Biochemist: What is the target, and where is its site?

Structural biologist: It is an RNA polymerase sigma-70 region 2 domain-containing protein from Caproicibacter fermentans, possibly just one domain of it. The site is a helical surface with hydrophobic residues flanked by lysines. Every structure and binding outcome here is computed, and none is measured.

Biochemist: The binder is a nanobody, and both chains are numbered sequentially, without an antibody scheme.

Target: MLIFFLSMLETDEDKNKFTLLYEKYRKLLFYVANQILKDDYLSEDAVHQTFLKIIDNLEKISEVDCHKTKSYLHHILLSSATNIYYNL

Starting design: EVQLVESGGGLVQPGGSLRLSCAASGYTDDIFEMGWYRQAPGKGREFVAAIIWGVLIKYADSVKGRFTISRDNSKNTVYLQMNSLRAEDTAVYYCAARDIRDVDGFYWGQGTQVTVSS

Structure prediction before any mutation:
């Protein structure tokens, strides 16, 4: 999964930044998605969609470990999980 | 390191109310979940309520409509308002916290006794 996302990025700087985001938040994002969706497959999909959106907006994330980044990831994940939930 | 301190337990009659508090201290920046578990004598520890990532609230079926979890604006203190208490709610209530650095792990308080008896 991580290798797939890294193939979408051009610079080593972006790849490193994304790797830090992925390693720090992957488990948390899955856990939270699963509390909403209660299905491992749907939760993986929500997490995948969240990271795709992170890639599209990577330049807007200045620090991996700050409140703004946590809030941003939270909103993206909830949007992705809610969209999946209503399309069941 | 995270430390959790519970308070507010006690003896109450059936139908009564109690309010539990849990204050978190130490390194709290990465806490994403705070909540309550309880353990009756001779039983395993069971989930009661949690606030996850600030806004997602969950309750055990056995307490829905009677218990309300909330948090202080500082985000370091959570409360459990327990109404319409029953004998089966008698247990040691533990504050629990989960940290982004170890999503599978829990920090636990020492517990506060809640006894519902005539």
């Amino acid at each position: 999964m991580l290798i797939f996302f890294l193939s979408m990025l051009e610079t080593d700087e972006d790849k490193n930044k994304f790797t830090l985001l992925y390693e720090k938040y992957r488990k948390l994002l899955f856990y939270v998605a699963n509390q909403i969706l209660k299905d491992d497959y749907l939760s993986e999909d929500a997490v995948h969609q969240t990271f795709l959106k992170i890639i599209d907006n990577l330049e807007k994330i200045s620090e991996v470990d700050c409140h703004k980044t946590k809030s941003y990831l939270h909103h993206i994940l909830l949007s992705s999980a809610t969209n999946i939930y209503y399309n069941l | 390191e995270v430390q959790l301190v519970e308070s507010g337990g006690g003896l109450v009659q059936p139908g009564g109310s109690l309010r539990l508090s849990c204050a978190a201290s130490g390194y709290t920046d990465d806490i994403f979940e705070m909540g309550w578990y309880r353990q009756a004598p001779g039983k395993g520890r069971e989930f009661v309520a949690a606030i996850i990532w600030g806004v997602l609230i969950k309750y055990a079926d056995s307490v829905k409509g009677r218990f309300t979890i909330s948090r202080d604006n500082s985000k370091n203190t959570v409360y459990l308002q327990m109404n319409s208490l029953r004998a089966e709610d008698t247990a040691v209530y533990y504050c629990a916290a989960r940290d982004i650095r170890d999503v599978d792990g829990f920090y636990w308080g020492q517990g506060t006794q809640v006894t519902v008896s005539s």

The first step edits the binder with V to Q at position 55, I to T at 100 and D to T at 104. Is predicted binding better, or not?

Structural biologist: Not. It's worse. In CDR2, V55 rests on the target's H74. In CDR3, I100 lies against the target's K24, Y25 and L28, while D104 grazes its K27. Polar replacements may weaken that packing, but the variant has no reliable pose from which to read new contacts.

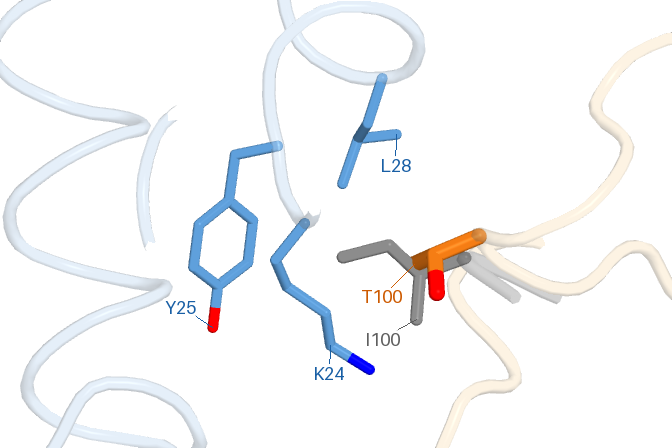
I to T at position 100 near the target's K24, Y25 and L28, with the old side chain gray, the new one orange and target residues blue. These views use one predicted model apiece and draw its polar contacts as dashes; the text goes by what most predictions agree on, which may be fewer bonds.

Biochemist: Which way does predicted affinity move with D to W at position 30?

Structural biologist: Sharply downward. D30, in CDR1, forms salt bridges with the target's K24 and K70. Tryptophan removes the charge and adds bulk, and either could explain why the variant finds no convincing pose.

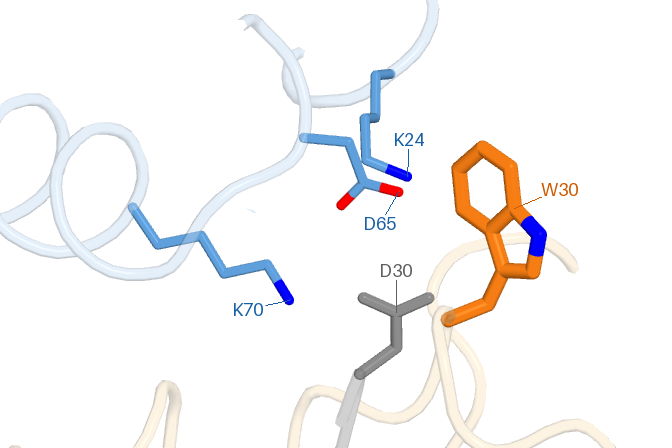
D to W at position 30 near the target's K24, D65 and K70.

Biochemist: Would I to P at position 52, with R to Y at 98, hurt the modelled grip?

Structural biologist: Yes, badly. I52 leans on the target's Y31 and Q35, and R98 both packs against and hydrogen-bonds to that tyrosine. Proline may distort CDR2, and tyrosine may not reproduce arginine's bond, but their effects can't be separated.

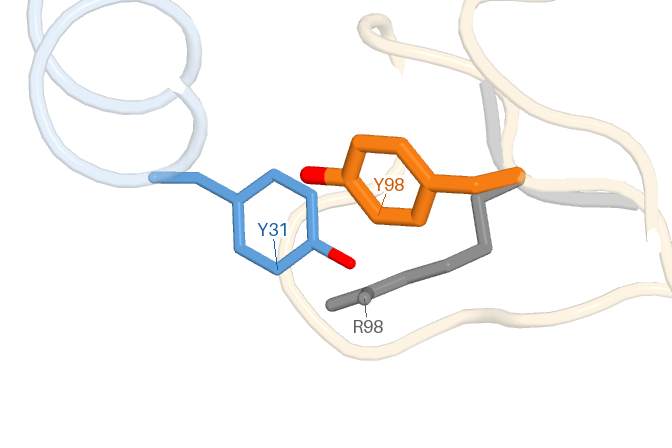
R to Y at position 98, overlaid on the earlier pose, beside the target's Y31.

Biochemist: Gain, loss or no change from D to K at position 29 and V to D at 103?

Structural biologist: A large predicted loss. D29 has a backbone hydrogen bond to the target's K70, and V103 sits against its K27, L28 and Y31. Plausibly the new lysine is repelled by K70, or the aspartate is costly to bury.

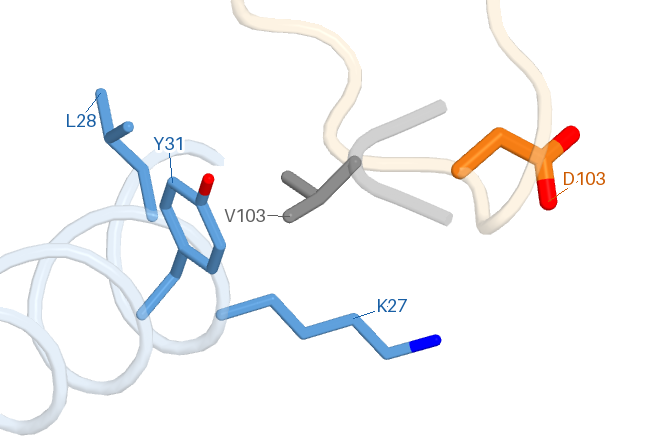
V to D at position 103, overlaid on the earlier pose, near the target's K27, L28 and Y31.

Biochemist: With E to I at position 33 and V to M at 55, is it a weaker or stronger partner?

Structural biologist: Much weaker, the prediction says. E33 packs against the target's Y31 and makes a hydrogen bond to it that isoleucine's side chain cannot. Methionine might also crowd the target's H74.

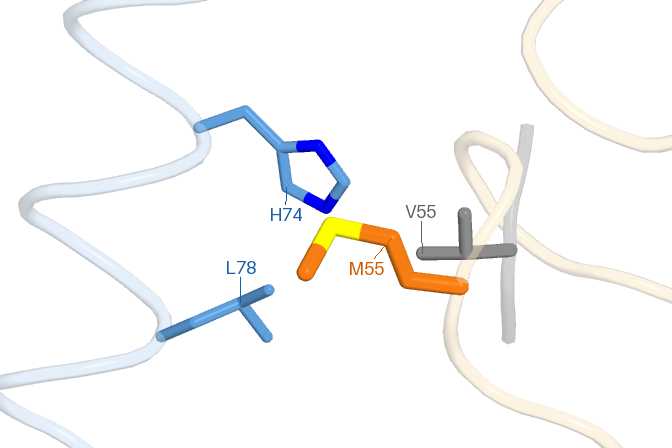
V to M at position 55 near the target's H74 and L78.

Biochemist: Imagine F to Y at position 32, W to F at 53 and R to K at 98. How would affinity compare with the working design's?

Structural biologist: Far lower, as computed. F32 touches the target's L28 and Y31, and W53 spans its L28, L29, V32, L73 and H74. These conservative edits add a hydroxyl, shrink a ring system and remove the guanidinium beside Y31, which suggests a fit with little slack somewhere among them.

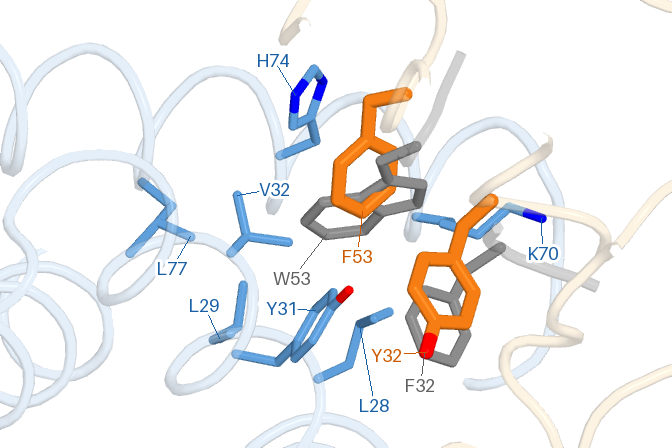
W to F at position 53 and F to Y at 32 near the target's L28, Y31, V32 and H74.

Biochemist: Is predicted binding better after D to W at position 30 and V to T at 103?

Structural biologist: No, much worse. The tryptophan alone is already very costly, so this says little about putting threonine's hydroxyl against the target's L28 and Y31.

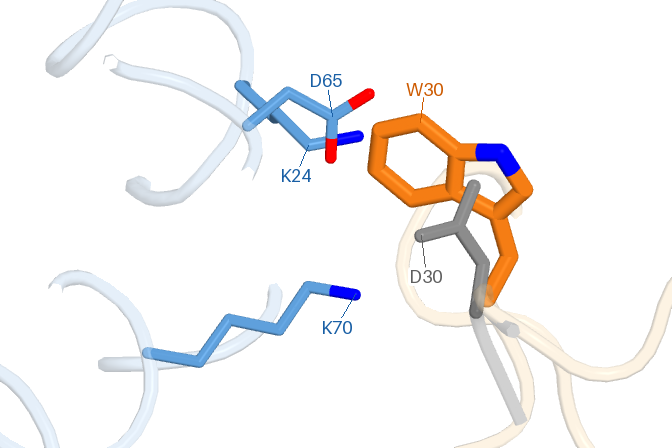
D to W at position 30, overlaid on the earlier pose, near the target's K24, D65 and K70.

Biochemist: Where does computed affinity go with W to H at position 53, K to Q at 58 and R to K at 98?

Structural biologist: Steeply down. Histidine offers the target's hydrophobic patch a smaller, more polar ring. K58's hydrogen bond to the backbone of the target's Q35 and R98's to its Y31 are also at risk, so the cause is unresolved.

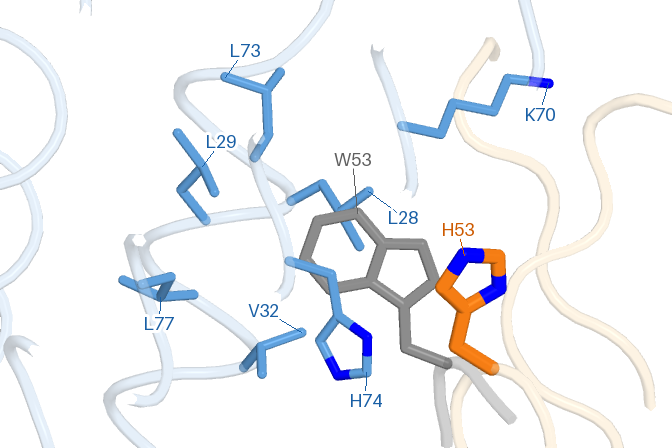
W to H at position 53, overlaid on the earlier pose, near the target's L28, L29, V32 and H74.

Biochemist: Would E to D at position 33 and R to S at 98 hurt the predicted grip?

Structural biologist: Yes, severely. Both original residues hydrogen-bond to the target's Y31, and the shorter replacements probably fall short of it.

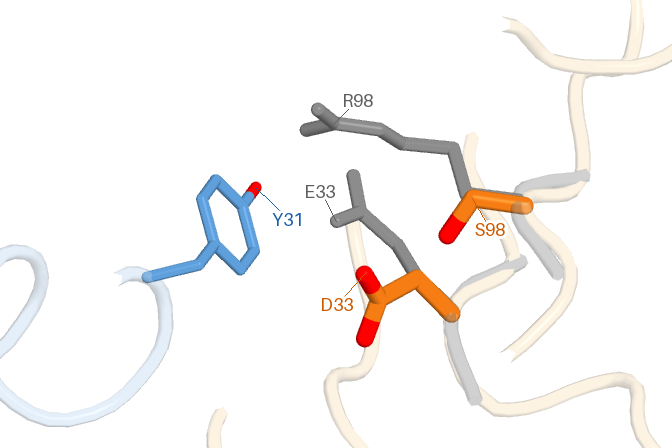
E to D at position 33 and R to S at 98, overlaid on the earlier pose, beside the target's Y31.

Biochemist: Gain, loss or no change from I to L at position 52?

Structural biologist: A predicted loss, with no dependable pose. Leucine matches isoleucine in size and greasiness, so the position of the branch probably matters against the target's Y31 and Q35.

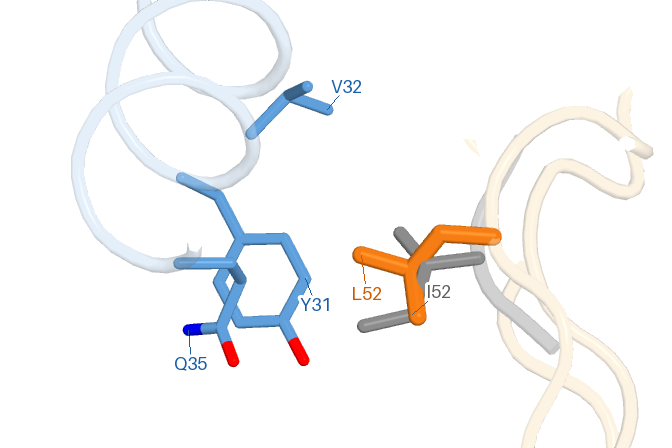
I to L at position 52 near the target's Y31, V32 and Q35.

Biochemist: Do D to T at position 99 and F to L at 106 make a weaker or stronger partner?

Structural biologist: Stronger, it appears from the prediction, and this becomes the working design. Neither CDR3 position steadily touches the target, before or after. Elsewhere the binder's L56 gains the target's I36, while D30 and I100 lose its K24 and I52 loses its Y31. The loop may settle differently, but the contacts don't explain the gain.

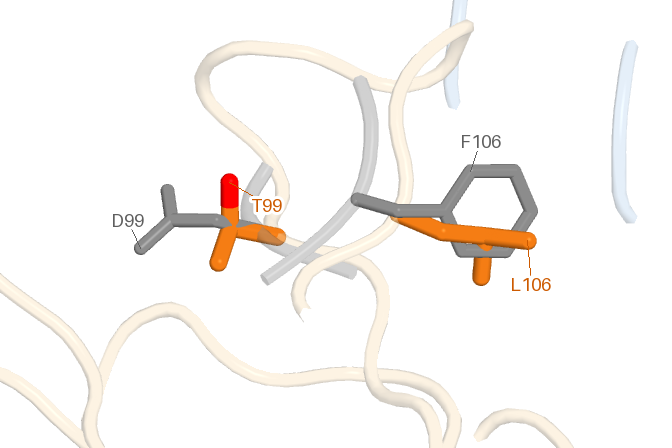
D to T at position 99 and F to L at 106, with no target residue close enough to draw.

Biochemist: Imagine that design with W to L at position 53, K to L at 58 and I to E at 100. How would it compare?

Structural biologist: Higher predicted affinity, so all three carry forward. E100 keeps isoleucine's packing on the target's L28 and K70 and adds a salt bridge to K70. L58 gives up the hydrogen bond to the target's Q35, but also removes a positive charge near its K38. L53 covers a smaller patch, the target's V32, H74 and L78. The binder's F32 and I52 now reach V32 too, and D104 pairs with the target's K27. Better charge matching may be responsible, though no edit is isolated.

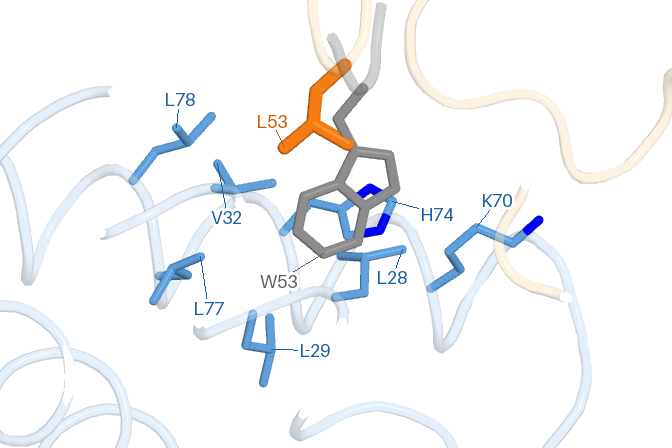
W to L at position 53 near the target's L28, V32, H74 and L78.

Biochemist: Is modelled binding better after L to T at position 53, L to Y at 56 and L to R at 58?

Structural biologist: No, far worse. Threonine offers less hydrophobic surface, tyrosine may be too bulky for L56's place on the target's I36, and arginine could restore repulsion from its K38. Any of these might contribute.

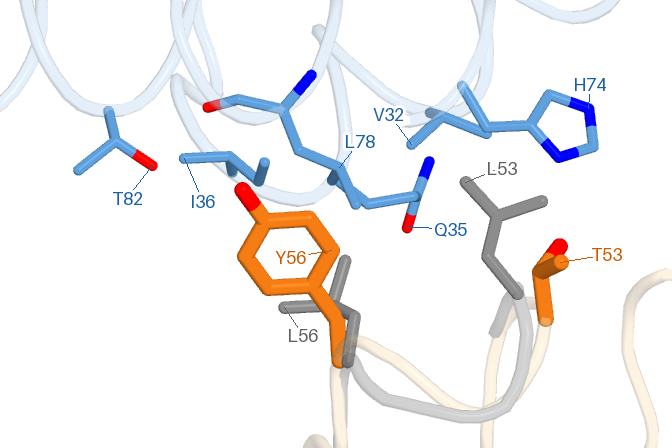
L to Y at position 56 and L to T at 53, overlaid on the earlier pose, near the target's V32, I36, H74 and L78.

Biochemist: Which way does predicted affinity move with L to W at position 53?

Structural biologist: Upward, and the working design takes it. Tryptophan keeps leucine's contacts, adds the target's L28, L29 and L77, and hydrogen-bonds to its H74, although the binder's F32 loses V32. The large indole seems to fill this patch better, so the earlier gain probably came from positions 58 and 100 together, despite the leucine at 53.

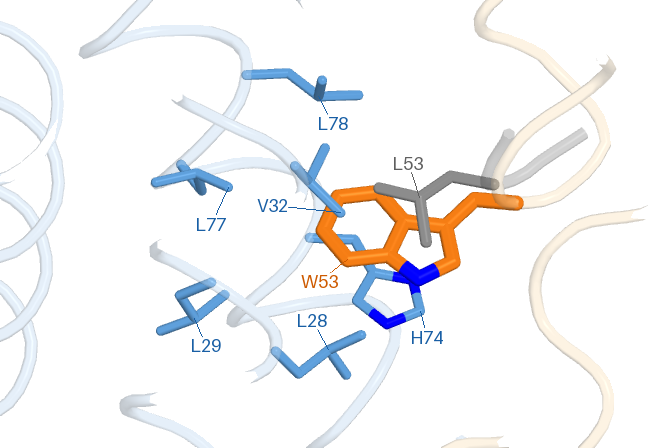
L to W at position 53 near the target's L28, L29, V32, H74, L77 and L78.

Biochemist: Would F to M at position 32 and I to Y at 52 hurt the computed grip?

Structural biologist: Yes, greatly. Methionine takes a flat ring away from the target's L28 and Y31. Tyrosine may not fit where I52 meets the target's V32 and Q35, in keeping with the shape preference suggested earlier.

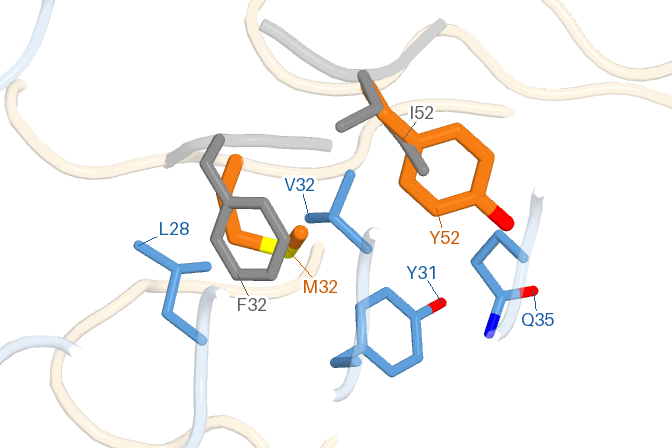
I to Y at position 52 and F to M at 32, overlaid on the earlier pose, near the target's L28, Y31, V32 and Q35.

Biochemist: Gain, loss or no change from R to K at position 98, V to Y at 103 and D to G at 104?

Structural biologist: A heavy predicted loss. Glycine cannot keep D104's salt bridge to the target's K27, and the other two edits may disturb the packing around its Y31.

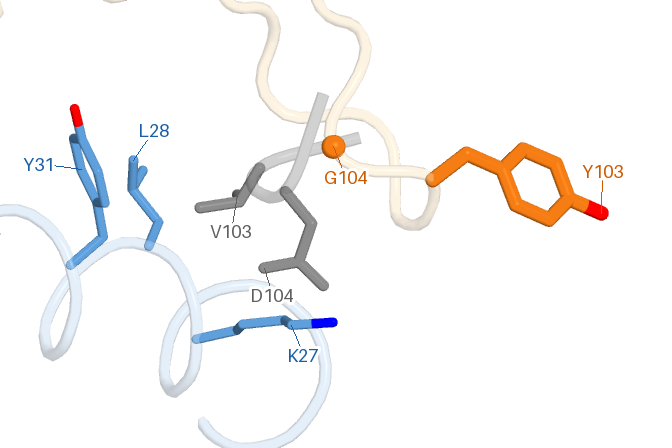
V to Y at position 103 and D to G at 104, overlaid on the earlier pose, near the target's K27, L28 and Y31.

Biochemist: Weaker or stronger with V to G at position 55, R to K at 98 and G to H at 105?

Structural biologist: Far weaker, by prediction. V55 only brushes the target's L78 and G105 has no steady contact, so suspicion falls on R98's hold on the target's Y31. Still, adding or removing a glycine can reshape a loop.

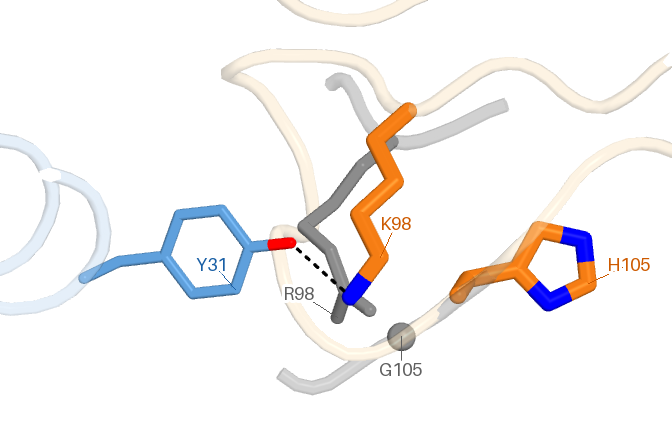
R to K at position 98 and G to H at 105 near the target's Y31.

Biochemist: Imagine E to I at position 33 and E to Y at 100. How would affinity compare?

Structural biologist: Much lower, as modelled, with no settled pose. The glutamates supply a hydrogen bond to the target's Y31 and a salt bridge to its K70, and losing them is the likely cost.

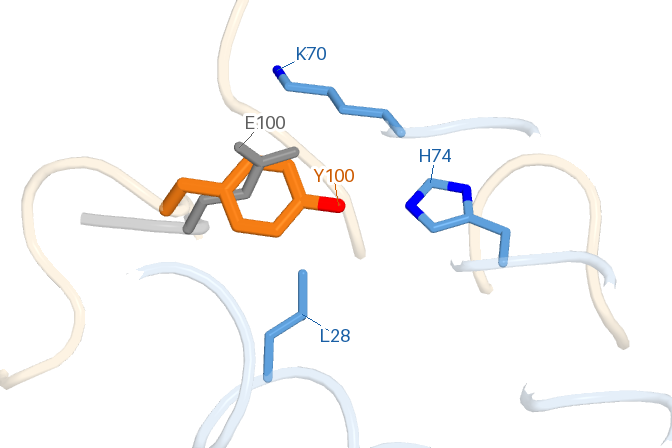
E to Y at position 100, overlaid on the earlier pose, near the target's L28, K70 and H74.

Biochemist: Which design is best overall?

Structural biologist: The one with K to L at position 58, D to T at 99, I to E at 100 and F to L at 106, with W53 restored. It is predicted to bind far better than the start, and its interface is modelled with moderate confidence.

Final design: EVQLVESGGGLVQPGGSLRLSCAASGYTDDIFEMGWYRQAPGKGREFVAAIIWGVLILYADSVKGRFTISRDNSKNTVYLQMNSLRAEDTAVYYCAARTERDVDGLYWGQGTQVTVSS

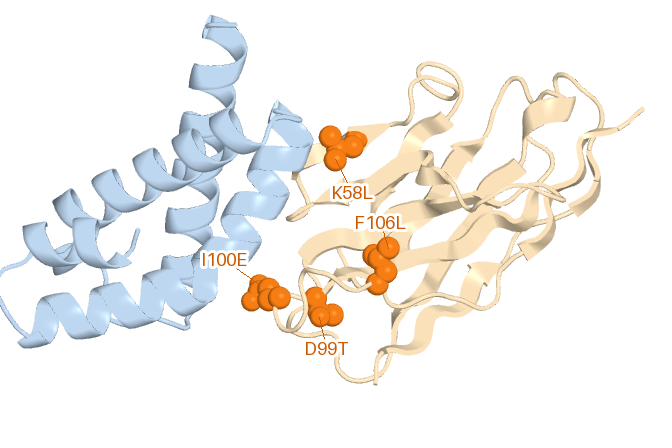
The whole final complex, with the target pale blue, the binder pale orange and side chains that differ from the start as orange spheres.

Biochemist: What does this target want from a binder?

Structural biologist: The predictions favor tryptophan at 53, spread over the target's L28, L29, V32, H74, L77 and L78. They favor surrounding the target's Y31 with the binder's F32 and V103, plus long hydrogen-bonding side chains from E33 and R98. Isoleucine suits 52, against the target's V32 and Q35, with leucines at 56 and 58 on its I36 and Q35. Acidic residues at 100 and 104 match the target's K70 and K27.

They disfavor a smaller residue at 53, reshaping 52, tryptophan at 30 and probably positive charge near the target's lysines. Every variant that alters 32, 33, 98 or 103 also fares worse, though always alongside other edits, so those preferences are less certain.